# Designing a minibinder against a Persicobacter DUF2141 protein

The surface covered by the binder is made mostly of loops, rich in isoleucine, methionine and proline. It includes the end of the target chain and a few nonpolar side chains from strands. The target is a DUF2141 domain-containing protein from Persicobacter, and the binder is a helical protein of 63 residues. All structures and binding effects here come from computation, not experiment.

Target sequence: MRTLITLILLSFACAAQAQSSLVVNVKGLSGPEGKVLFALFSTEEGFPKEWDKAYKQGNLSFSDGACRIVFDDLPEGTYAMMVAHDENDNGKIDTNFIGMPKEAVGISNYPKMGKPDFQKAKFTMNGQDKKTIEITVEKIFG

Starting binder: SSPAVEELLRFLTYLAAEYERGGRDPALRDLIRRMVRHMFIFLDDDPEVVRVAEEIVRILEAA

Predicted starting complex, target first:
């Protein structure tokens, strides 16, 4: 009886330790209105713009010119993240007549210059981590 | 490349040339930097875009 209960409790505890917590602070938001759109990728496939291939995607509203995105149940692994400021509240990134979006966008660990591939953008979650990252959004004009 | 993308590349190439000729104005540098950043994010599967963007990065990073 005690040996079986101990094995069950150990199995349950091991399953509970598989999750990490990630806090993403979004900076550079212009004004208090709209939504932040996000895509969290767990592989390089489709990163950064093919959001249907993301591990998680979503949106949240913000006030005070800042946004904090929290993931409480991330499996351990490697991730990269893209965010966009949806200023029009239409749930998508709008483009101008030349095919470039007007919205501010940001990528995790983005280098100052060059192509933001998954290997440069990635960060690791280690099962019991509480990790905080900052993503700065920036637009072409304004 | 679509016609719109080709027009963007011509404009950006012109801006980079003006940046070099005009004494490397910091405000123009920052505009070109922001344009290149968005091109790498949204147009990165067009080889011509990547080639032009990388050349412009070399121009911006030149002393």

Each design is compared with the current lead, initially this starting binder.

## R34F

Problem: Does R34F do anything to binding at all?

Solution: Yes, it is predicted to weaken it greatly. In helix 2, the binder's Arg34 lies against target Glu138 and Ile140 and hydrogen-bonds to the Ile140 backbone. With phenylalanine, no reliable complex emerges. The ring cannot donate a hydrogen bond, which may explain why. The lead stays.

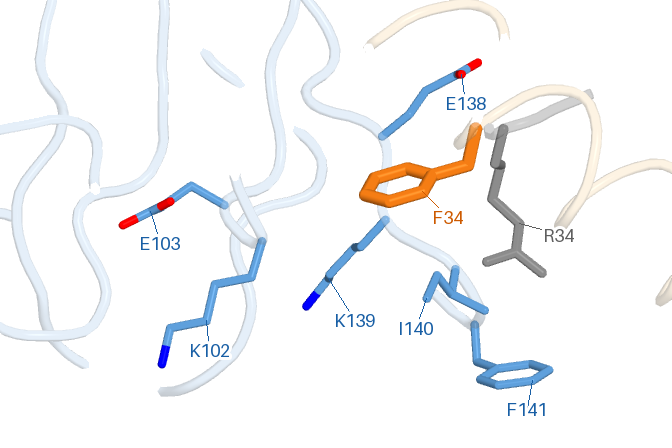
R34F near target Glu138, Lys139 and Ile140, with the old side chain gray, the new one orange and target residues blue. These views use one predicted model apiece and draw its polar contacts as dashes; the text follows the consensus of the predictions, so the two can differ.

## V5I + R34K + R37Q + H38M

Problem: Would V5I + R34K + R37Q + H38M outcompete the current lead for the target?

Solution: Yes, the prediction suggests it would. In helix 1, Ile5 reaches target Ile98, where valine had no steady partner. In helix 2, Lys34 keeps arginine's contacts and adds a bond to the target's Lys139 backbone. Gln37 gives up arginine's backbone bonds and salt bridge to target Glu138, and only grazes the surface.

Met38 loses histidine's bond to the Glu138 backbone but adds target Met100 to its contacts with Pro101, Val105 and Ile140. That greasy setting plausibly suits methionine, though no edit can be credited separately. All four enter the lead.

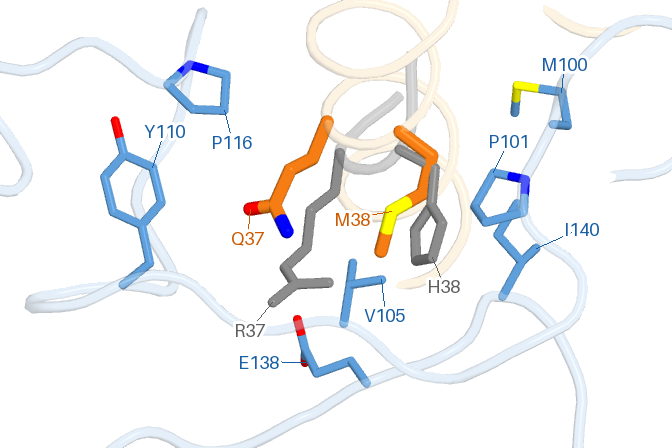
H38M and R37Q among target Met100, Pro101, Val105, Tyr110 and Glu138.

## L31Y

Problem: L31Y would impair recognition of the target. True?

Solution: Not true; predicted recognition stays steady. Leu31 in binder helix 2 rests on target Phe141, whereas tyrosine merely brushes Ile140. The Phe141 contact thus seems to contribute little. The lead keeps leucine.

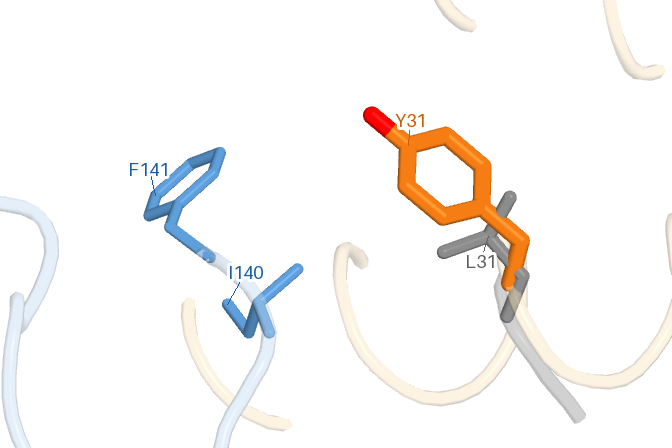
L31Y beside target Ile140 and Phe141.

## L8M

Problem: If you tried L8M, what outcome for binding would you anticipate?

Solution: Essentially no predicted change. Leu8 in binder helix 1 touches target Ile98, and the longer methionine also reaches Met100. The added nonpolar contact brings no evident benefit, and the edit is dropped.

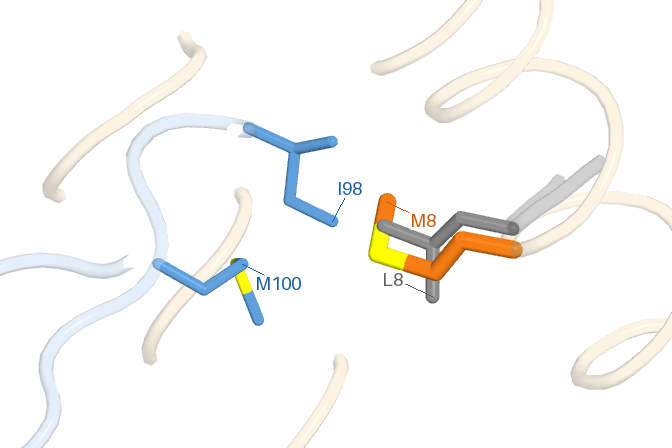
L8M beside target Ile98 and Met100.

## L8K + D44N

Problem: Say whether L8K + D44N raises binding.

Solution: It doesn't; predicted binding is flat. Lys8 preserves leucine's contact with target Ile98 and adds a hydrogen bond to its backbone. In the binder loop after helix 2, neutral Asn44 loses aspartate's salt bridge to target Lys49. Either both changes matter little or they cancel. Neither is kept.

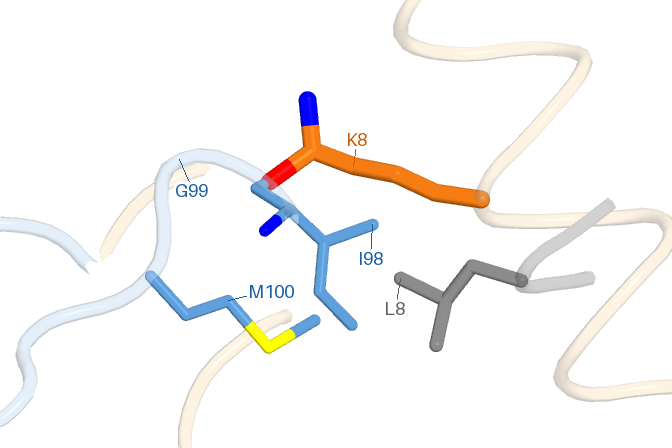
L8K near target Ile98, Gly99 and Met100.

## E61A

Problem: What is the predicted effect of E61A on binding?

Solution: Positive. Glu61 in binder helix 3 leans on target Met113, while alanine makes no steady contact. Elsewhere, the binder's Gln37 settles against target Tyr110 and bonds to the Gly114 backbone, and its Leu8 reaches Met100. Removing a charged group beside a nonpolar side chain may let the binder seat better. E61A joins the lead.

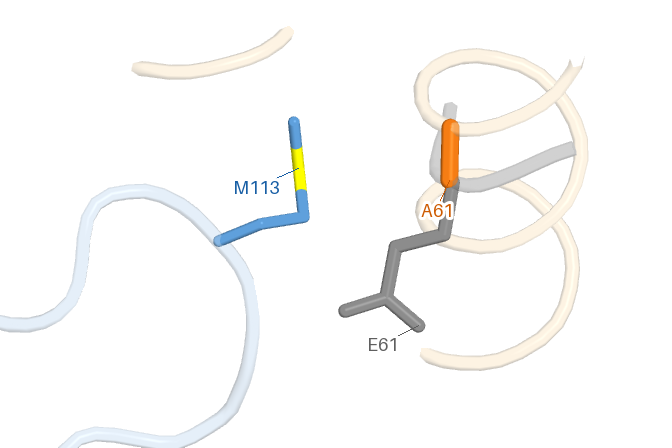
E61A beside target Met113.

## L31F

Problem: Does L31F do anything to binding at all?

Solution: Not really; it is predicted to be neutral. Phe31 retains leucine's contact with target Phe141 and adds Ile140. However, the binder's Lys34 loses its contact with target Glu138 and its bond to the Ile140 backbone, possibly offsetting any gain. The lead is unchanged.

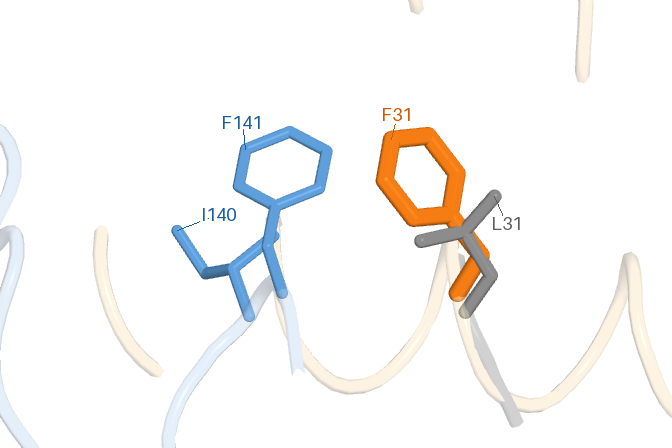
L31F beside target Ile140 and Phe141.

## K34L + I41K

Problem: Would K34L + I41K outcompete the current lead?

Solution: No, it is predicted to lose badly, with no dependable binding arrangement. Leu34 cannot make lysine's hydrogen bond to the target's Ile140 backbone. Lys41, also in helix 2, brings a charge where isoleucine nestled among target Met82, Ile107 and Pro116. Either could be responsible, and both are discarded.

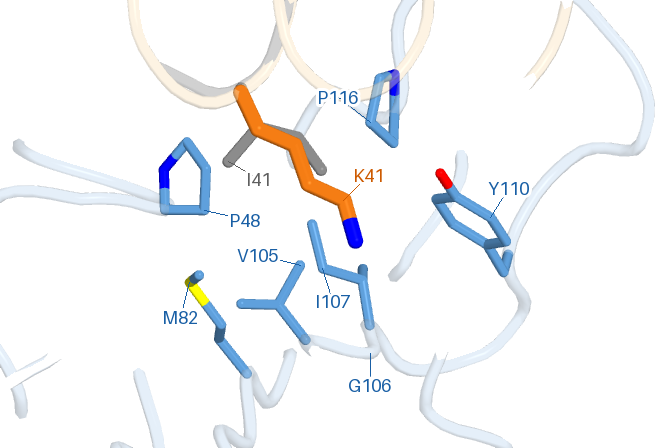
I41K, with the variant laid onto the earlier design's pose, near target Met82, Ile107 and Pro116.

## L31F + V57T

Problem: L31F + V57T would impair recognition of the target. True?

Solution: Not true; predicted recognition improves. Phe31 touches target Phe141 as leucine did, and Thr57 in helix 3 touches Met113 as valine did. The binder's Gln37 gains a hydrogen bond to target Tyr110, and its Lys34 gains one to the Lys139 backbone.

Because L31F alone was neutral, the gain probably involves threonine, by itself or through the pairing. Its own contacts do not show why. Both edits enter the lead.

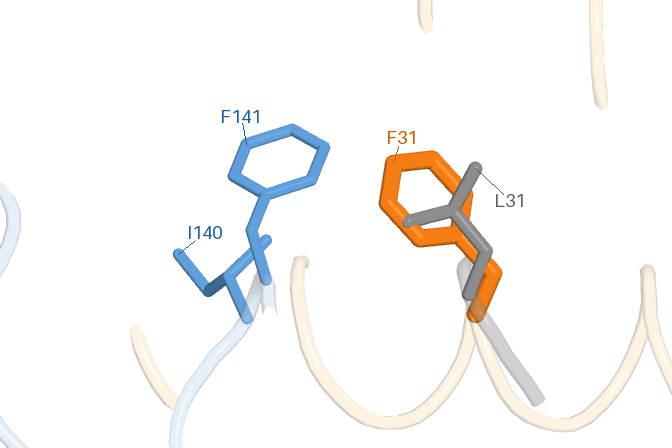
L31F next to target Ile140 and Phe141.

## Q37N

Problem: If you tried Q37N, what outcome for binding would you anticipate?

Solution: A large predicted decline. The binder's Gln37 now bonds to target Tyr110 and to the backbone of Pro111 and Gly114, while touching Met113. Asparagine holds on to Tyr110 alone, and the binder's Lys34 loses its backbone bonds too. The same amide on a chain one carbon shorter apparently cannot span this loop. Glutamine stays.

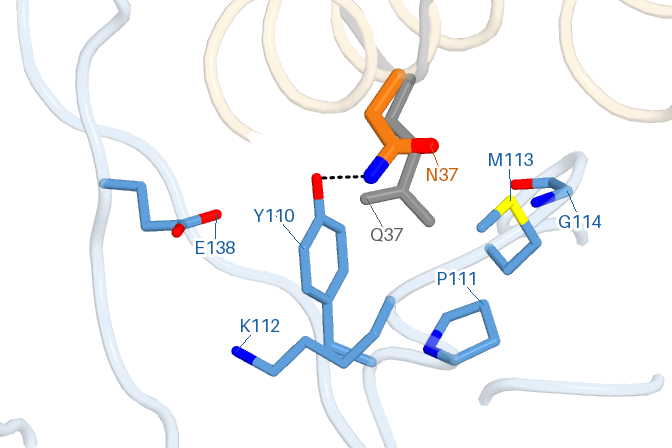
Q37N near target Tyr110, Pro111, Met113 and Gly114.

## R29Q

Problem: Say whether R29Q raises binding.

Solution: It doesn't; computed binding is flat. Arginine and glutamine at this helix 2 position both just skim target Met113, so the charge seems unimportant here. The binder's Thr57 loses its Met113 contact without evident cost. The edit is not retained.

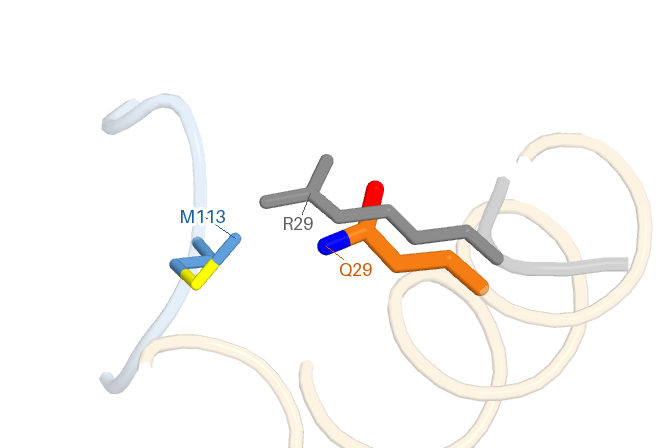
R29Q near target Met113.

## F42I

Problem: What is the predicted effect of F42I on binding?

Solution: Negative, and strongly so. At the end of binder helix 2, Phe42 sits among target Met82, Ile93, Thr95, Pro101 and Val105. Isoleucine keeps the main-chain bond to target Lys49, but of that pocket it reaches only Pro101. Being nonpolar is evidently not enough, and the pocket probably needs the ring's size and shape. Phenylalanine stays.

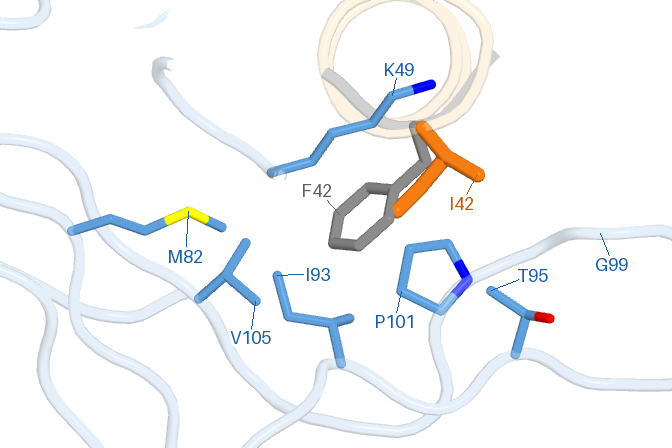
F42I among target Met82, Ile93, Thr95, Pro101 and Val105.

## D44E

Problem: Does D44E do anything to binding at all?

Solution: Not really; it is modelled as neutral. The binder's Asp44 forms a salt bridge with target Lys49, and the longer glutamate pairs with Lys115 instead. One ion pair seems about as good as the other. The lead keeps aspartate.

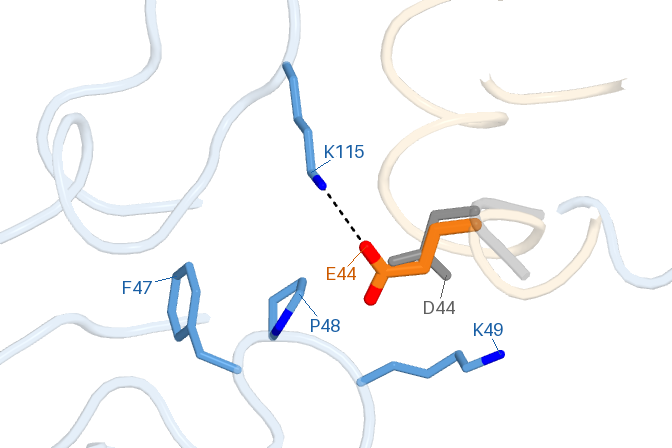
D44E near target Lys49 and Lys115.

## F31Y + V36A + Q37F + A61M

Problem: Would F31Y + V36A + Q37F + A61M outcompete the current lead?

Solution: No, it is predicted to lose. Tyr31 adds target Ile140 to the Phe141 contact, Met61 leans on target Met113, and position 36 in helix 2 has no steady partner either way. Phe37 exchanges glutamine's hydrogen bonds for nonpolar contact with target Val105, Ile107, Tyr110 and Pro116. That exchange is a plausible cause, but it is not isolated. None of these edits is kept.

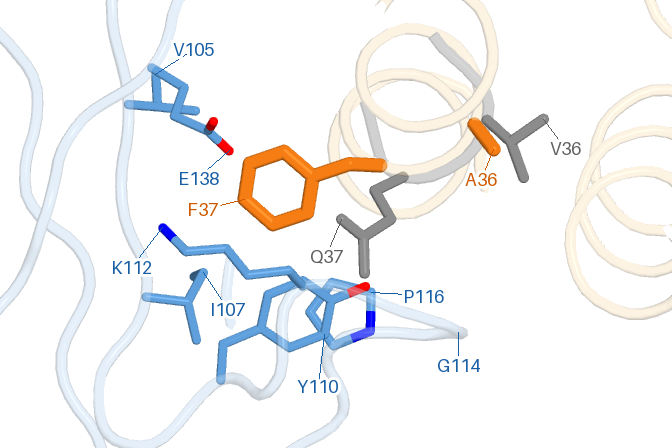
Q37F and V36A, with target Val105, Ile107, Tyr110 and Pro116.

## R33Y + K34F + Q37L + L43A

Problem: R33Y + K34F + Q37L + L43A would impair recognition of the target. True?

Solution: True; predicted recognition suffers severely, and the binder finds no trustworthy placement. In helix 2, Tyr33 cannot reproduce arginine's salt bridge to target Glu138, and Phe34 and Leu37 lack hydrogen-bonding side chains. Ala43 shortens a loop residue that covered target Gly99 and Met100. Phenylalanine at 34 was damaging alone earlier, but blame here cannot be divided. The lead stands.

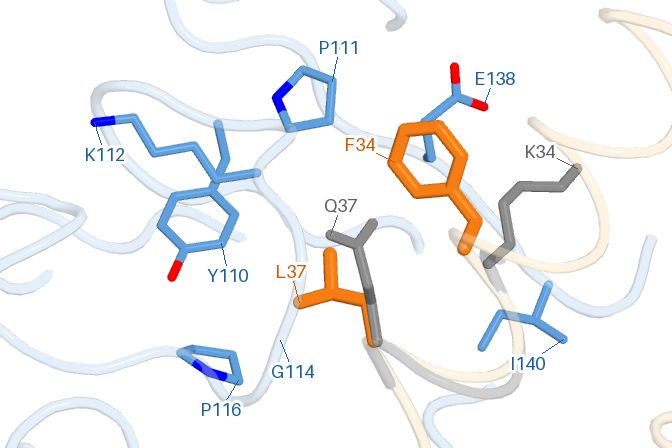
Q37L and K34F near target Tyr110, Gly114, Glu138 and Ile140.

## R33H + L43K

Problem: If you tried R33H + L43K, what outcome for binding would you anticipate?

Solution: A steep predicted decline. His33 keeps arginine's contact with target Met113 and bonds to the Lys112 backbone, but loses the Glu138 salt bridge. The binder's Lys34 takes up that bridge and gives up its backbone bonds. Lys43 stays against target Met100 and bonds to the Ile98 backbone, bringing charge to a nonpolar patch. Either the rearrangement or that charge could be costly. Both edits are dropped.

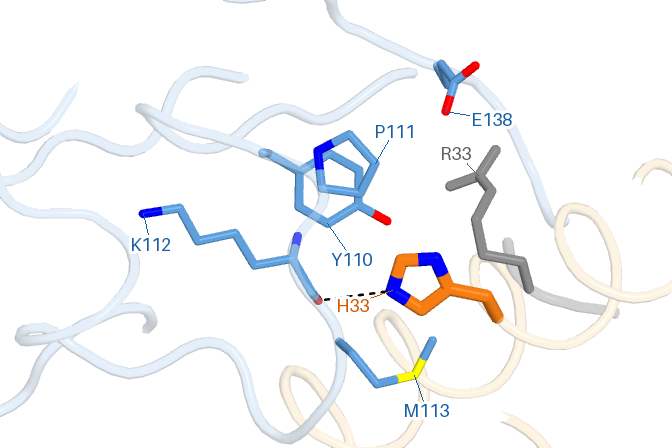
R33H near target Lys112, Met113 and Glu138.

## L8M + Q37Y

Problem: Say whether L8M + Q37Y raises binding.

Solution: It doesn't; it lowers predicted binding sharply. Met8 firms up leucine's faint contacts with target Ile98 and Met100. Tyr37 lies against target Tyr110 and Pro116 but makes none of glutamine's hydrogen bonds. Since L8M was neutral in an earlier lead, tyrosine is the likelier cause. Neither edit is adopted.

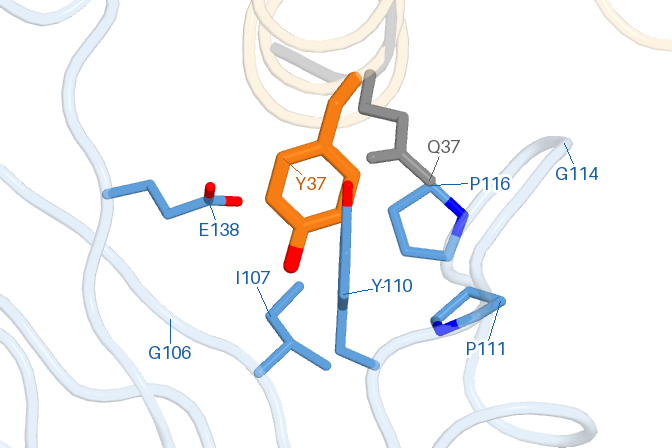
Q37Y near target Tyr110, Pro111, Gly114 and Pro116.

## What this target wants

The best design carries V5I + L31F + R34K + R37Q + H38M + V57T + E61A. It has a confidently modelled interface and is predicted to bind far better than the starting binder.

Final binder: SSPAIEELLRFLTYLAAEYERGGRDPALRDFIRKMVQMMFIFLDDDPEVVRVAEEITRILAAA

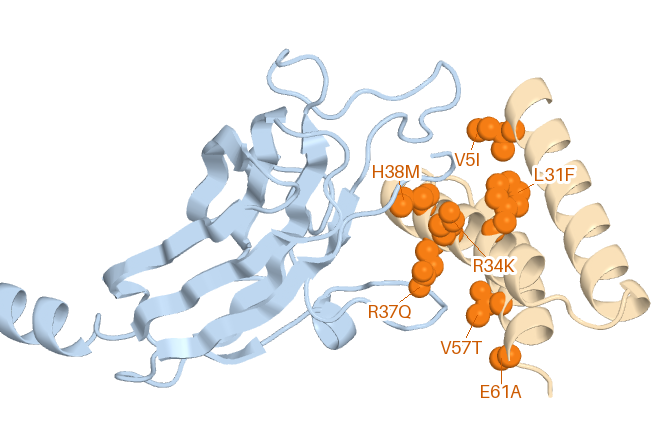
The whole final complex, with the target pale blue, the binder pale orange and side chains that differ from the start as orange spheres.

The predictions favor an interface carried by binder helix 2. Position 42 wants a large ring, phenylalanine, in the pocket around target Met82, Ile93 and Val105. Position 34 suits lysine or arginine, long donors that reach the target's Ile140 backbone. In this lead, position 37 favors glutamine, bonding to target Tyr110 and the nearby backbone.

With less direct evidence, the predictions favor Arg33 opposite target Glu138 and nonpolar side chains at binder positions 5, 38, 41 and 43. Near target Met113, they favor the binder's small Ala61 and probably Thr57. Binder positions 8, 29, 31 and 44 appear more forgiving.

They argue against a smaller aliphatic residue at 42, a nonpolar one at 34, and a shorter amide or bulky hydrophobic group at 37. Added contact alone often brings no predicted gain, especially where it costs hydrogen bonds to the target's backbone.